Engineer: What surface does this 82-residue minibinder cover on its target, a PepSY domain-containing protein from Gammaproteobacteria?

The target is: MNNYRYLLIFIIAVFSNAYAFQFKVETVEQFDDLNIVTFTNPEDMRNNPEWNPNLEAPPLTVNEAIQAVKKFTKSLKPIKEIEIRTIPKHKNQWHYLIKVANKSMKSKYNIYMVLMNGKVIPAIIQPQGYK

The starting binder is: SNEFRLSKNDLKLMKKMTDNMKKVMDQVKDSKSKEIQSLIKKMKKYIDEMKKNEGNDFMMLYFFKHLFFKFMQLVAAIIKAQ

Modelled complex:
């Protein structure tokens, strides 16, 4: 127990700062043959309207989702795919996944999540060793 | 730009937490527990990945989340070793 006092001080410091650090909401999804990851602010998730597709039109239209991505990216690159999907682990919440052409040597596409409130969150292809 | 960004305060908190996690690792570096030694190795790897990804807030957060999870396991392992 000779260094127990310093050990405890450092552990407490980590958890005190962890309380102040608001971990983002992680979403992992399979989109086509890719696993993608997003990190979303908790407030944006809380403000995402629920939607029942059997009863009403989506709260955000396809065109509005496209315009949100174009505004976010400030780009006219071709849209290759648009899907409307439930958000994993978030009952009755939906989002768009929008695949946009990318001329980078590292990736053929950029993928964006668009919440039904219009918030755009860039997604990344799940890195090797993510878990 | 169109990339994920952490606030200046979030980056400061991540730095402080990482530094204090390193201090905990140092305090138990000579532990005979195989579990503690394995966790320290994994944490060092995540810290190195965070350094490699400086300027990429998405990847830094990704590795930091794994680092923090391993830190929670380290604390539990330290308690068990008592």
């Amino acid at each position: 127990m000779n260094n127990y006092r310093y050990l405890l001080i450092f552990i407490i410091a980590v958890f005190s700062n962890a309380y102040a650090f608001q971990f983002k909401v992680e979403t992992v999804e399979q989109f086509d043959d890719l696993n993608i990851v997003t990190f979303t602010n908790p407030e944006d998730m809380r403000n995402n309207p629920e939607w029942n597709p059997n009863l009403e039109a989506p709260p955000l239209t396809v065109n509005e989702a496209i315009q949100a991505v174009k505004k976010f990216t400030k780009s006219l690159k071709p849209i290759k795919e648009i899907e409307i999907r439930t958000i994993p682990k978030h009952k009755n919440q939906w989002h768009y996944l929008i695949k946009v052409a990318n001329k980078s040597m590292k990736s053929k596409y950029n993928i964006y999540m668009v919440l039904m409130n219009g918030k755009v969150i860039p997604a990344i292809i799940q890195p090797q060793g993510y878990k | 730009s169109n990339e994920f960004r952490l606030s200046k305060n979030d980056l400061k908190l991540m730095k402080k937490m990482t530094d204090n996690m390193k201090k905990v690792m140092d305090q138990v570096k000579d532990s005979k527990s195989k579990e503690i030694q394995s966790l320290i190795k994994k944490m060092k790897k995540y810290i190195d990945e965070m350094k490699k990804n400086e300027g990429n807030d998405f990847m830094m957060l990704y590795f930091f989340k794994h680092l923090f999870f391993k830190f929670m396991q380290l604390v539990a392992a330290i308690i068990k070793a008592q």

Analyst: It covers a largely hydrophobic helical stretch, from target Leu7 to Phe21, and nearby strands bearing Glu26, Phe39 and Ile124. The binder uses its first and third helices and its N-terminal loop. All structures and binding effects here are predicted, not measured. Each step mutates the incumbent, the best binder so far.

Engineer: What comes of Asn2 to Asp with Tyr62 to Arg?

Analyst: It ranks about the same, so the start stays. Loop residue 2 trades its hydrogen bond to target Tyr112 for contact with Phe72. On the third helix, Arg62 leaves target Tyr130 and Lys131 for a salt bridge with Glu26, a hydrogen bond to Gln126, and contact with Val37 and Phe39.

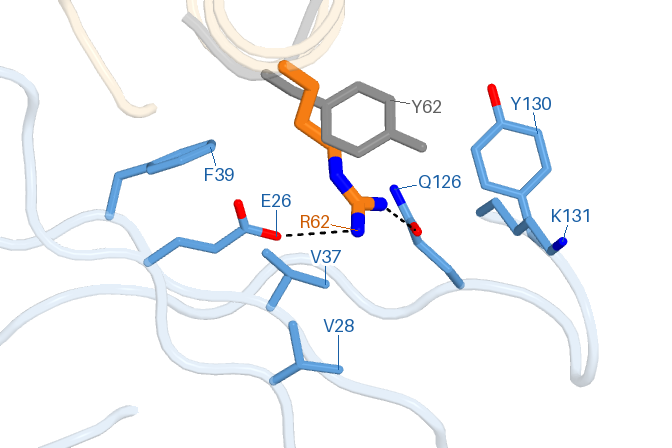
Tyr62 to Arg, with the old side chain gray, the new one orange, and target residues including Glu26 and Tyr130 blue. Throughout, dashed lines are the polar contacts of just the one model drawn; the text follows the consensus of the predictions, so the two can differ.

Engineer: And Met17 to Leu with Met59 to Arg?

Analyst: That is expected to reduce affinity. Leu17, on the first helix, adds target Val14 and Phe21 to Asn17 and Ala18, but Arg59 only grazes target Pro127, where methionine rested. Binder Leu13 and Phe71 also lose contacts, so the cause is unclear.

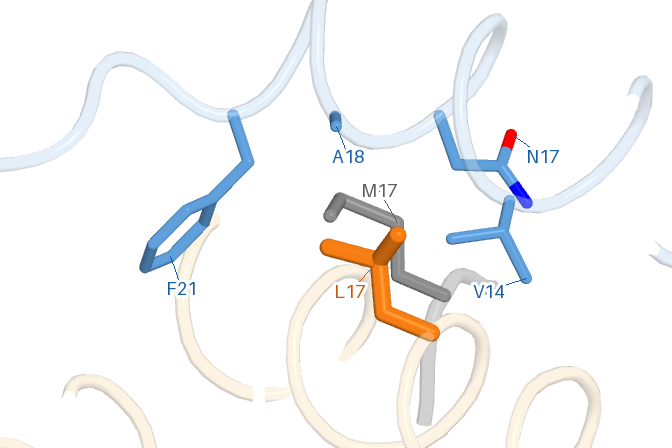
Met17 to Leu beside target Val14, Asn17, Ala18 and Phe21.

Engineer: Asn20 to Ile and Ile78 to Leu?

Analyst: The ranking holds level, and neither is kept. Ile20 settles against target Phe10, Ala13 and Val14, which asparagine only brushed, while Leu78 loosens from target Leu7. Gain and loss may cancel.

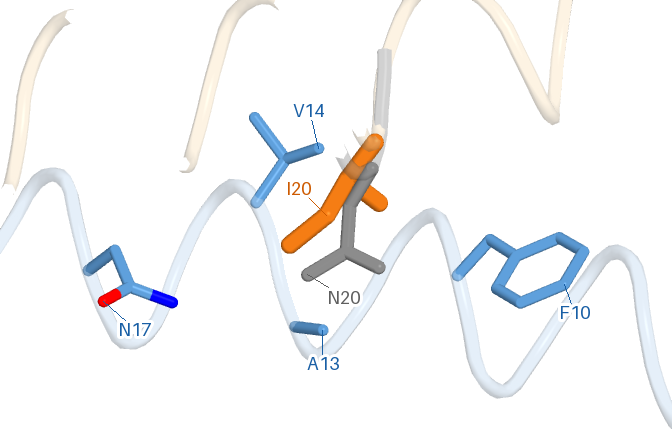
Asn20 to Ile beside target Phe10, Ala13 and Val14.

Engineer: What about Asn2 to Leu with Phe58 to Tyr?

Analyst: Predicted affinity is essentially unchanged, so the start remains. Leu2 swaps the bond to target Tyr112 for contact with Phe72. Tyr58 covers target Val37, Phe39 and Ile124 as phenylalanine did, suggesting room for a hydroxyl.

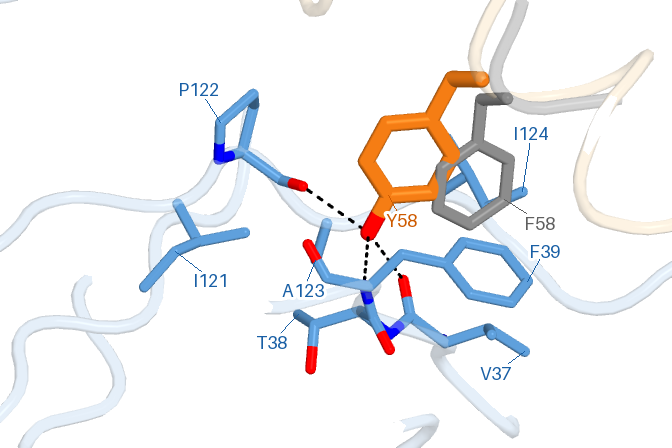
Phe58 to Tyr near target Val37, Phe39 and Ile124.

Engineer: Asn2 to Gln and Met17 to Asn?

Analyst: This ranks far worse, with no reliable bound arrangement. Met17 lay against target Asn17 and Ala18, and a shorter, polar side chain may fill that space poorly, though the mutations are not separated.

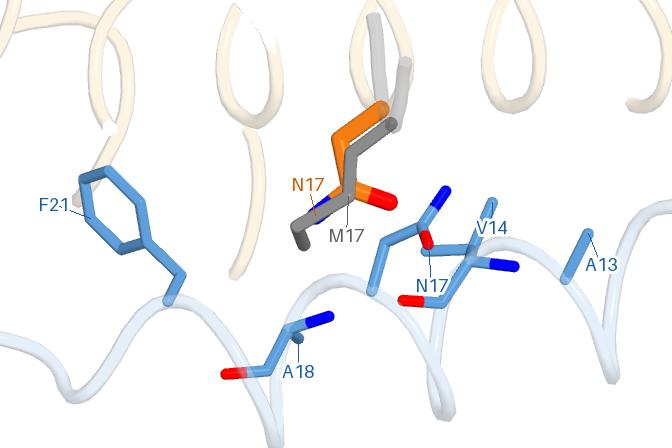
Met17 to Asn near target Asn17, Ala18 and Phe21.

Engineer: How about Glu3 to Leu with Tyr62 to Leu?

Analyst: It roughly ties with the start, which stays. Position 3 goes from skimming target Pro122 to no lasting contact. Leu62 touches target Phe39 and Tyr130 but cannot make tyrosine's hydrogen bonds to the target backbone, so those look dispensable.

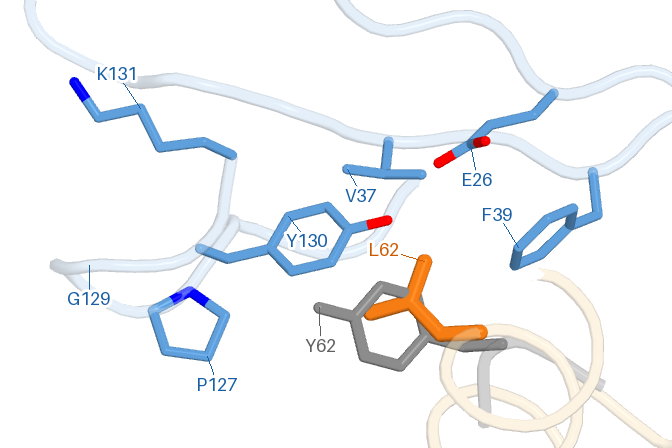
Tyr62 to Leu near target Phe39, Tyr130 and Lys131.

Engineer: Val28 to Phe with Tyr62 to Arg?

Analyst: The pair is expected to enhance affinity and becomes the incumbent. Phe28 puts a larger hydrophobic face on target Leu7, which valine also touched. Arg62 exchanges backbone bonds to target Tyr130 and Lys131 for a salt bridge with Glu26. Arg62 only tied alongside Asp2, so Phe28 may matter, but it is never tested alone.

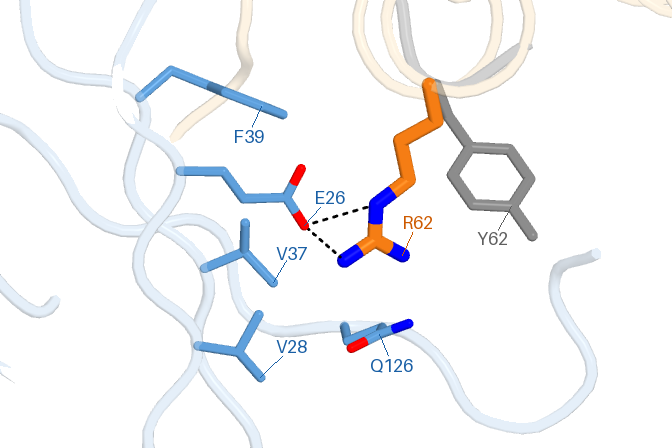
Tyr62 to Arg near target Glu26 and Phe39, with the old binder laid onto the new pose.

Engineer: Gln27 to Met and Lys65 to Leu?

Analyst: That ranks worse. Met27 extends from target Leu7 to Asn3 and Phe10. Leu65 keeps target Phe23 but, being uncharged, loses the salt bridge to Glu26. Binder Asn2 also loses bonds to the target backbone, and either loss could contribute.

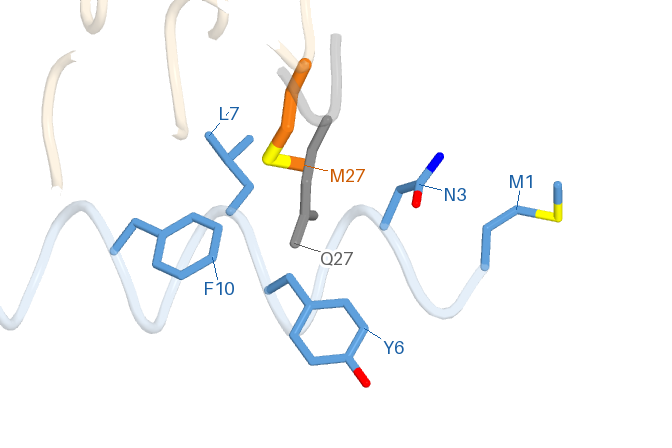
Gln27 to Met beside target Asn3, Leu7 and Phe10.

Engineer: What follows from Ser1 to His with Phe68 to Arg?

Analyst: They are expected to reduce affinity sharply, and the binder's placement becomes uncertain. Ser1 hardly touched the target, whereas Phe68 sat among target Val14, Phe15, Ala18 and Phe23. Burying a charge in that nonpolar patch is the likelier problem.

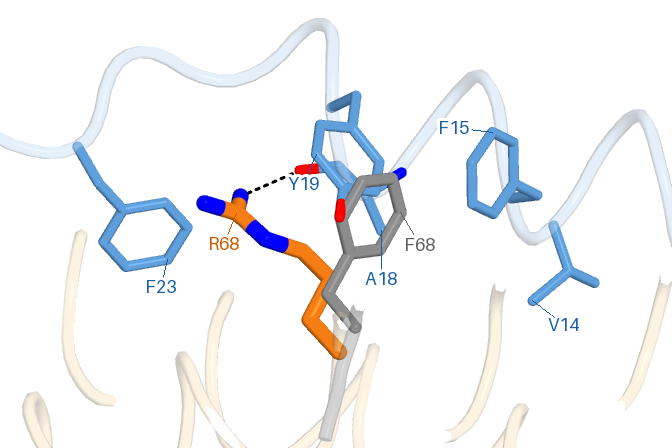
Phe68 to Arg among target Val14, Phe15, Ala18 and Phe23.

Engineer: Asn2 to Gln with Phe58 to Leu?

Analyst: This design ranks worse. The longer Gln2 keeps target Pro122 and Ala123 but loses hydrogen bonds to Asn110, Ile111 and Tyr112. Leu58 keeps target Phe39 but no longer reaches Val37 or Ile124. Both sites thin out.

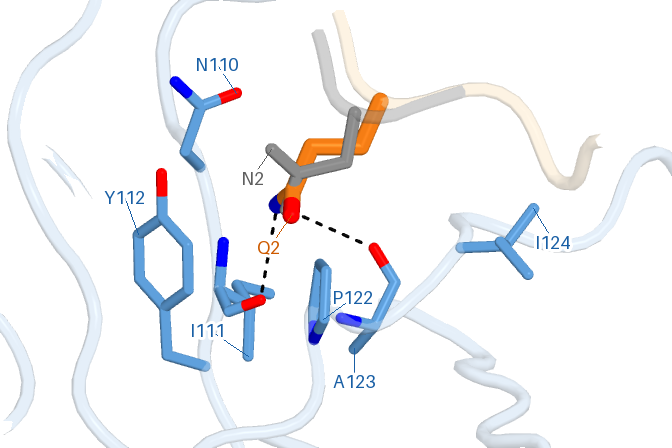
Asn2 to Gln near target Asn110, Ile111, Tyr112 and Ala123.

Engineer: Phe4 to Asp and Lys65 to Ser?

Analyst: Together they rank far worse. Asp4 abandons target Lys24, Phe39 and Ile124, which the ring covered, and binder Asn2 loses contacts too. Short Ser65 scarcely reaches target Phe23 and loses Glu26. Phe4 may anchor the loop, though its share is not isolated.

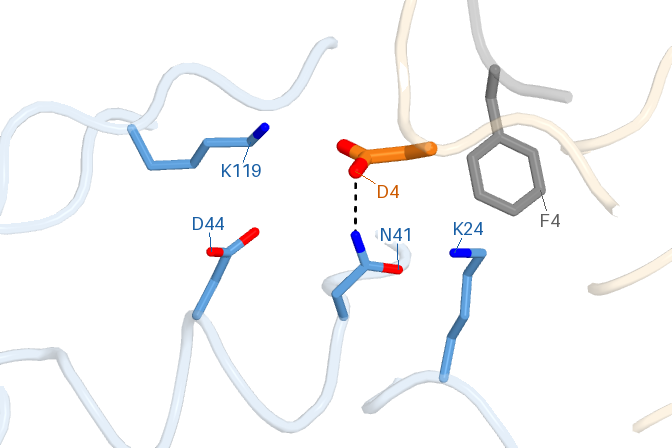
Phe4 to Asp near target Lys24 and Asn41, with the old binder laid onto the new pose.

Engineer: And Leu13 to Val with Arg62 to Lys?

Analyst: These are expected to reduce affinity greatly. Smaller Val13 keeps target Asn17 and Phe21 but loses Ala20. Lys62, though still positive, leaves target Glu26 for Tyr130 and Lys131. Tyr62 and Leu62 also lacked that salt bridge, so the contacts do not fully explain so large a drop.

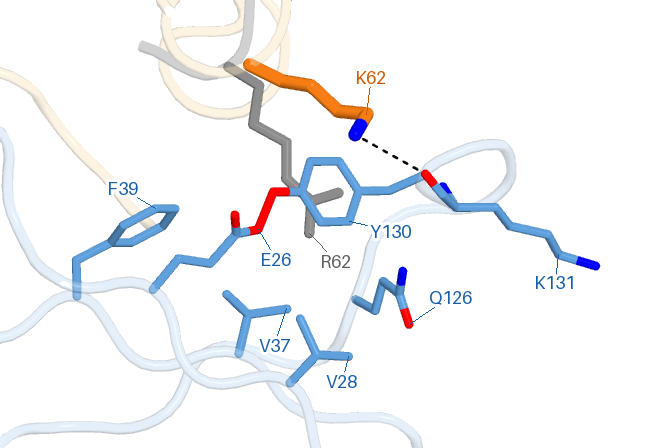
Arg62 to Lys near target Glu26, Tyr130 and Lys131.

Engineer: Asp10 to Glu with Phe64 to Leu?

Analyst: It ranks better, and both are carried forward. Glu10 stays on target Phe21 and gains a salt bridge with Lys24, plausibly through its extra reach. Leu64 touches target Phe21 and Phe23 as phenylalanine did, so a ring seems unnecessary. Either mutation could be responsible.

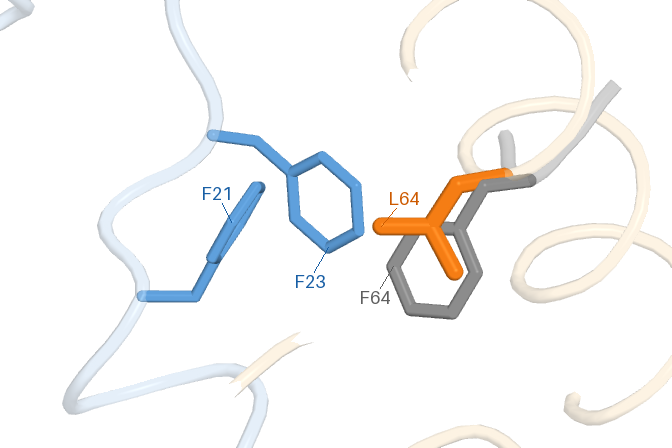
Phe64 to Leu beside target Phe21 and Phe23.

Engineer: Glu10 to Met and Phe71 to Ile?

Analyst: The result ranks far worse and yields no dependable complex. Methionine cannot form the salt bridge to target Lys24, and isoleucine may not span target Ile11, Val14 and Phe15 as Phe71 did.

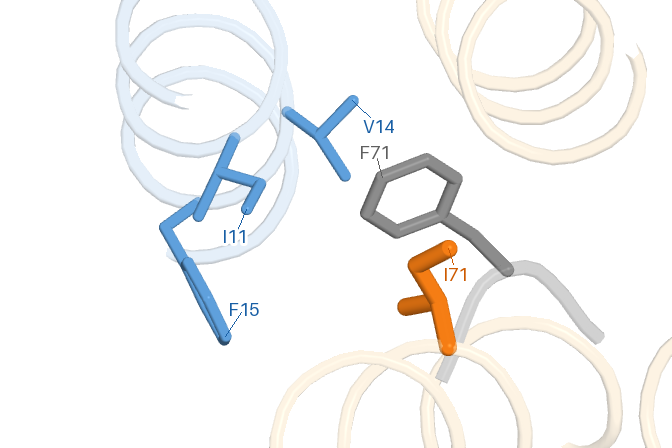
Phe71 to Ile beside target Ile11, Val14 and Phe15.

Engineer: What about Ser1 to Asn with Phe58 to Ile?

Analyst: This is expected to enhance affinity, making it the incumbent. Where serine made only glancing contact, Asn1 hydrogen-bonds to target Asn102 and Ser104 and leans on Lys106. Ile58 drops target Val37 but keeps Phe39 and Ile124. Binder Lys65 also trades target Glu26 for the backbone of Lys24. The new loop bonds may help, but credit cannot be divided.

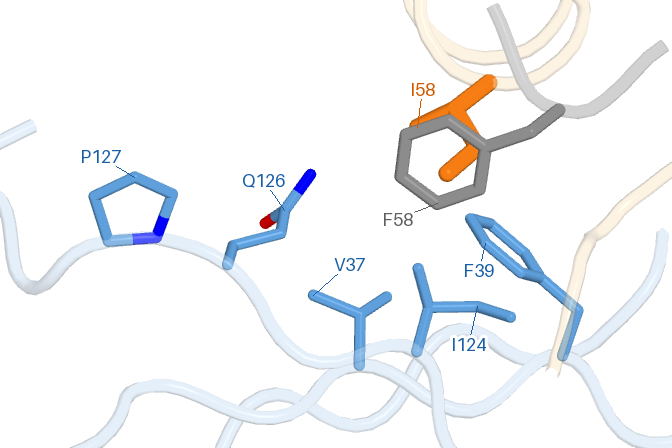
Phe58 to Ile near target Val37, Phe39 and Ile124.

Engineer: Asn1 to Thr with Phe68 to Tyr?

Analyst: It ranks about level, so the incumbent stays. Tyr68 preserves the ring's contacts with target Val14, Phe15, Ala18 and Phe23. Thr1 loses the bonds to target Asn102 and Ser104, which cautions against thinking them essential.

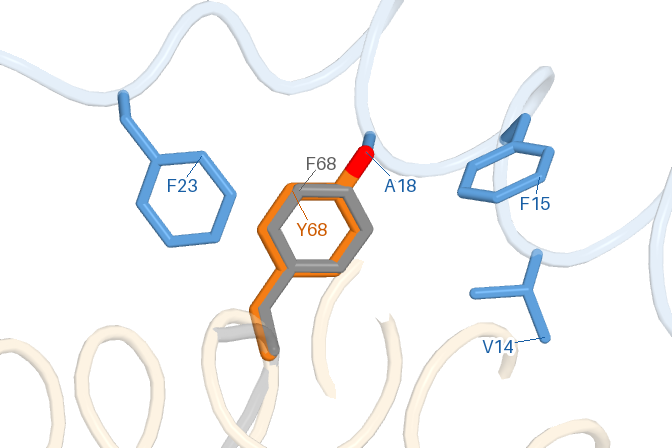
Phe68 to Tyr among target Val14, Phe15, Ala18 and Phe23.

Engineer: Which design is best overall?

Analyst: The one carrying Ser1 to Asn, Asp10 to Glu, Val28 to Phe, Phe58 to Ile, Tyr62 to Arg and Phe64 to Leu. It ranks far better than the start, with a confidently predicted interface.

Its sequence is: NNEFRLSKNELKLMKKMTDNMKKVMDQFKDSKSKEIQSLIKKMKKYIDEMKKNEGNDIMMLRFLKHLFFKFMQLVAAIIKAQ

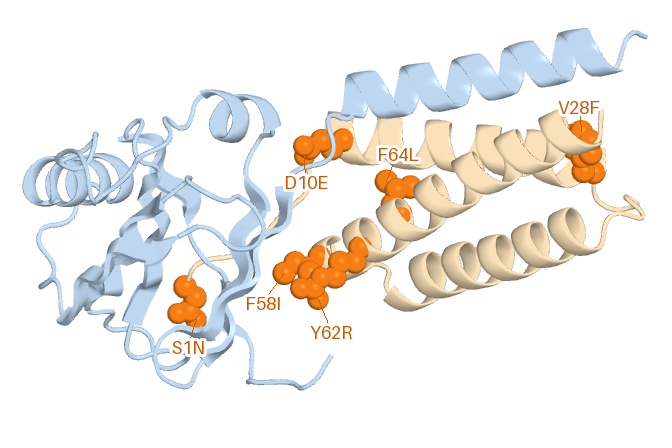
The final complex, with the target pale blue, the binder pale orange, and side chains that differ from the start as orange spheres.

Engineer: So what does this target want from a binder?

Analyst: The predictions favor hydrophobic cover along its helical stretch, from binder Leu13, Met17, Val24, Phe28, Leu64 and Phe71, plus an aromatic ring at 68. Over target Phe39 and Ile124, they favor binder Phe4 and an isoleucine or aromatic residue at 58. Polar partners complete the interface: binder Glu10 with target Lys24, binder Arg62 with target Glu26, binder Lys65 beside that same segment, and binder Asn2 with the target backbone.

Because the mutations come in pairs, the cautions are inferences. The predictions disfavor charged or small polar residues at binder positions 4, 17 and 68, shrinking 13 or 71, and removing the charge at 10 or 65. Even a conservative swap, such as lysine for arginine at 62, can change a side chain's partners.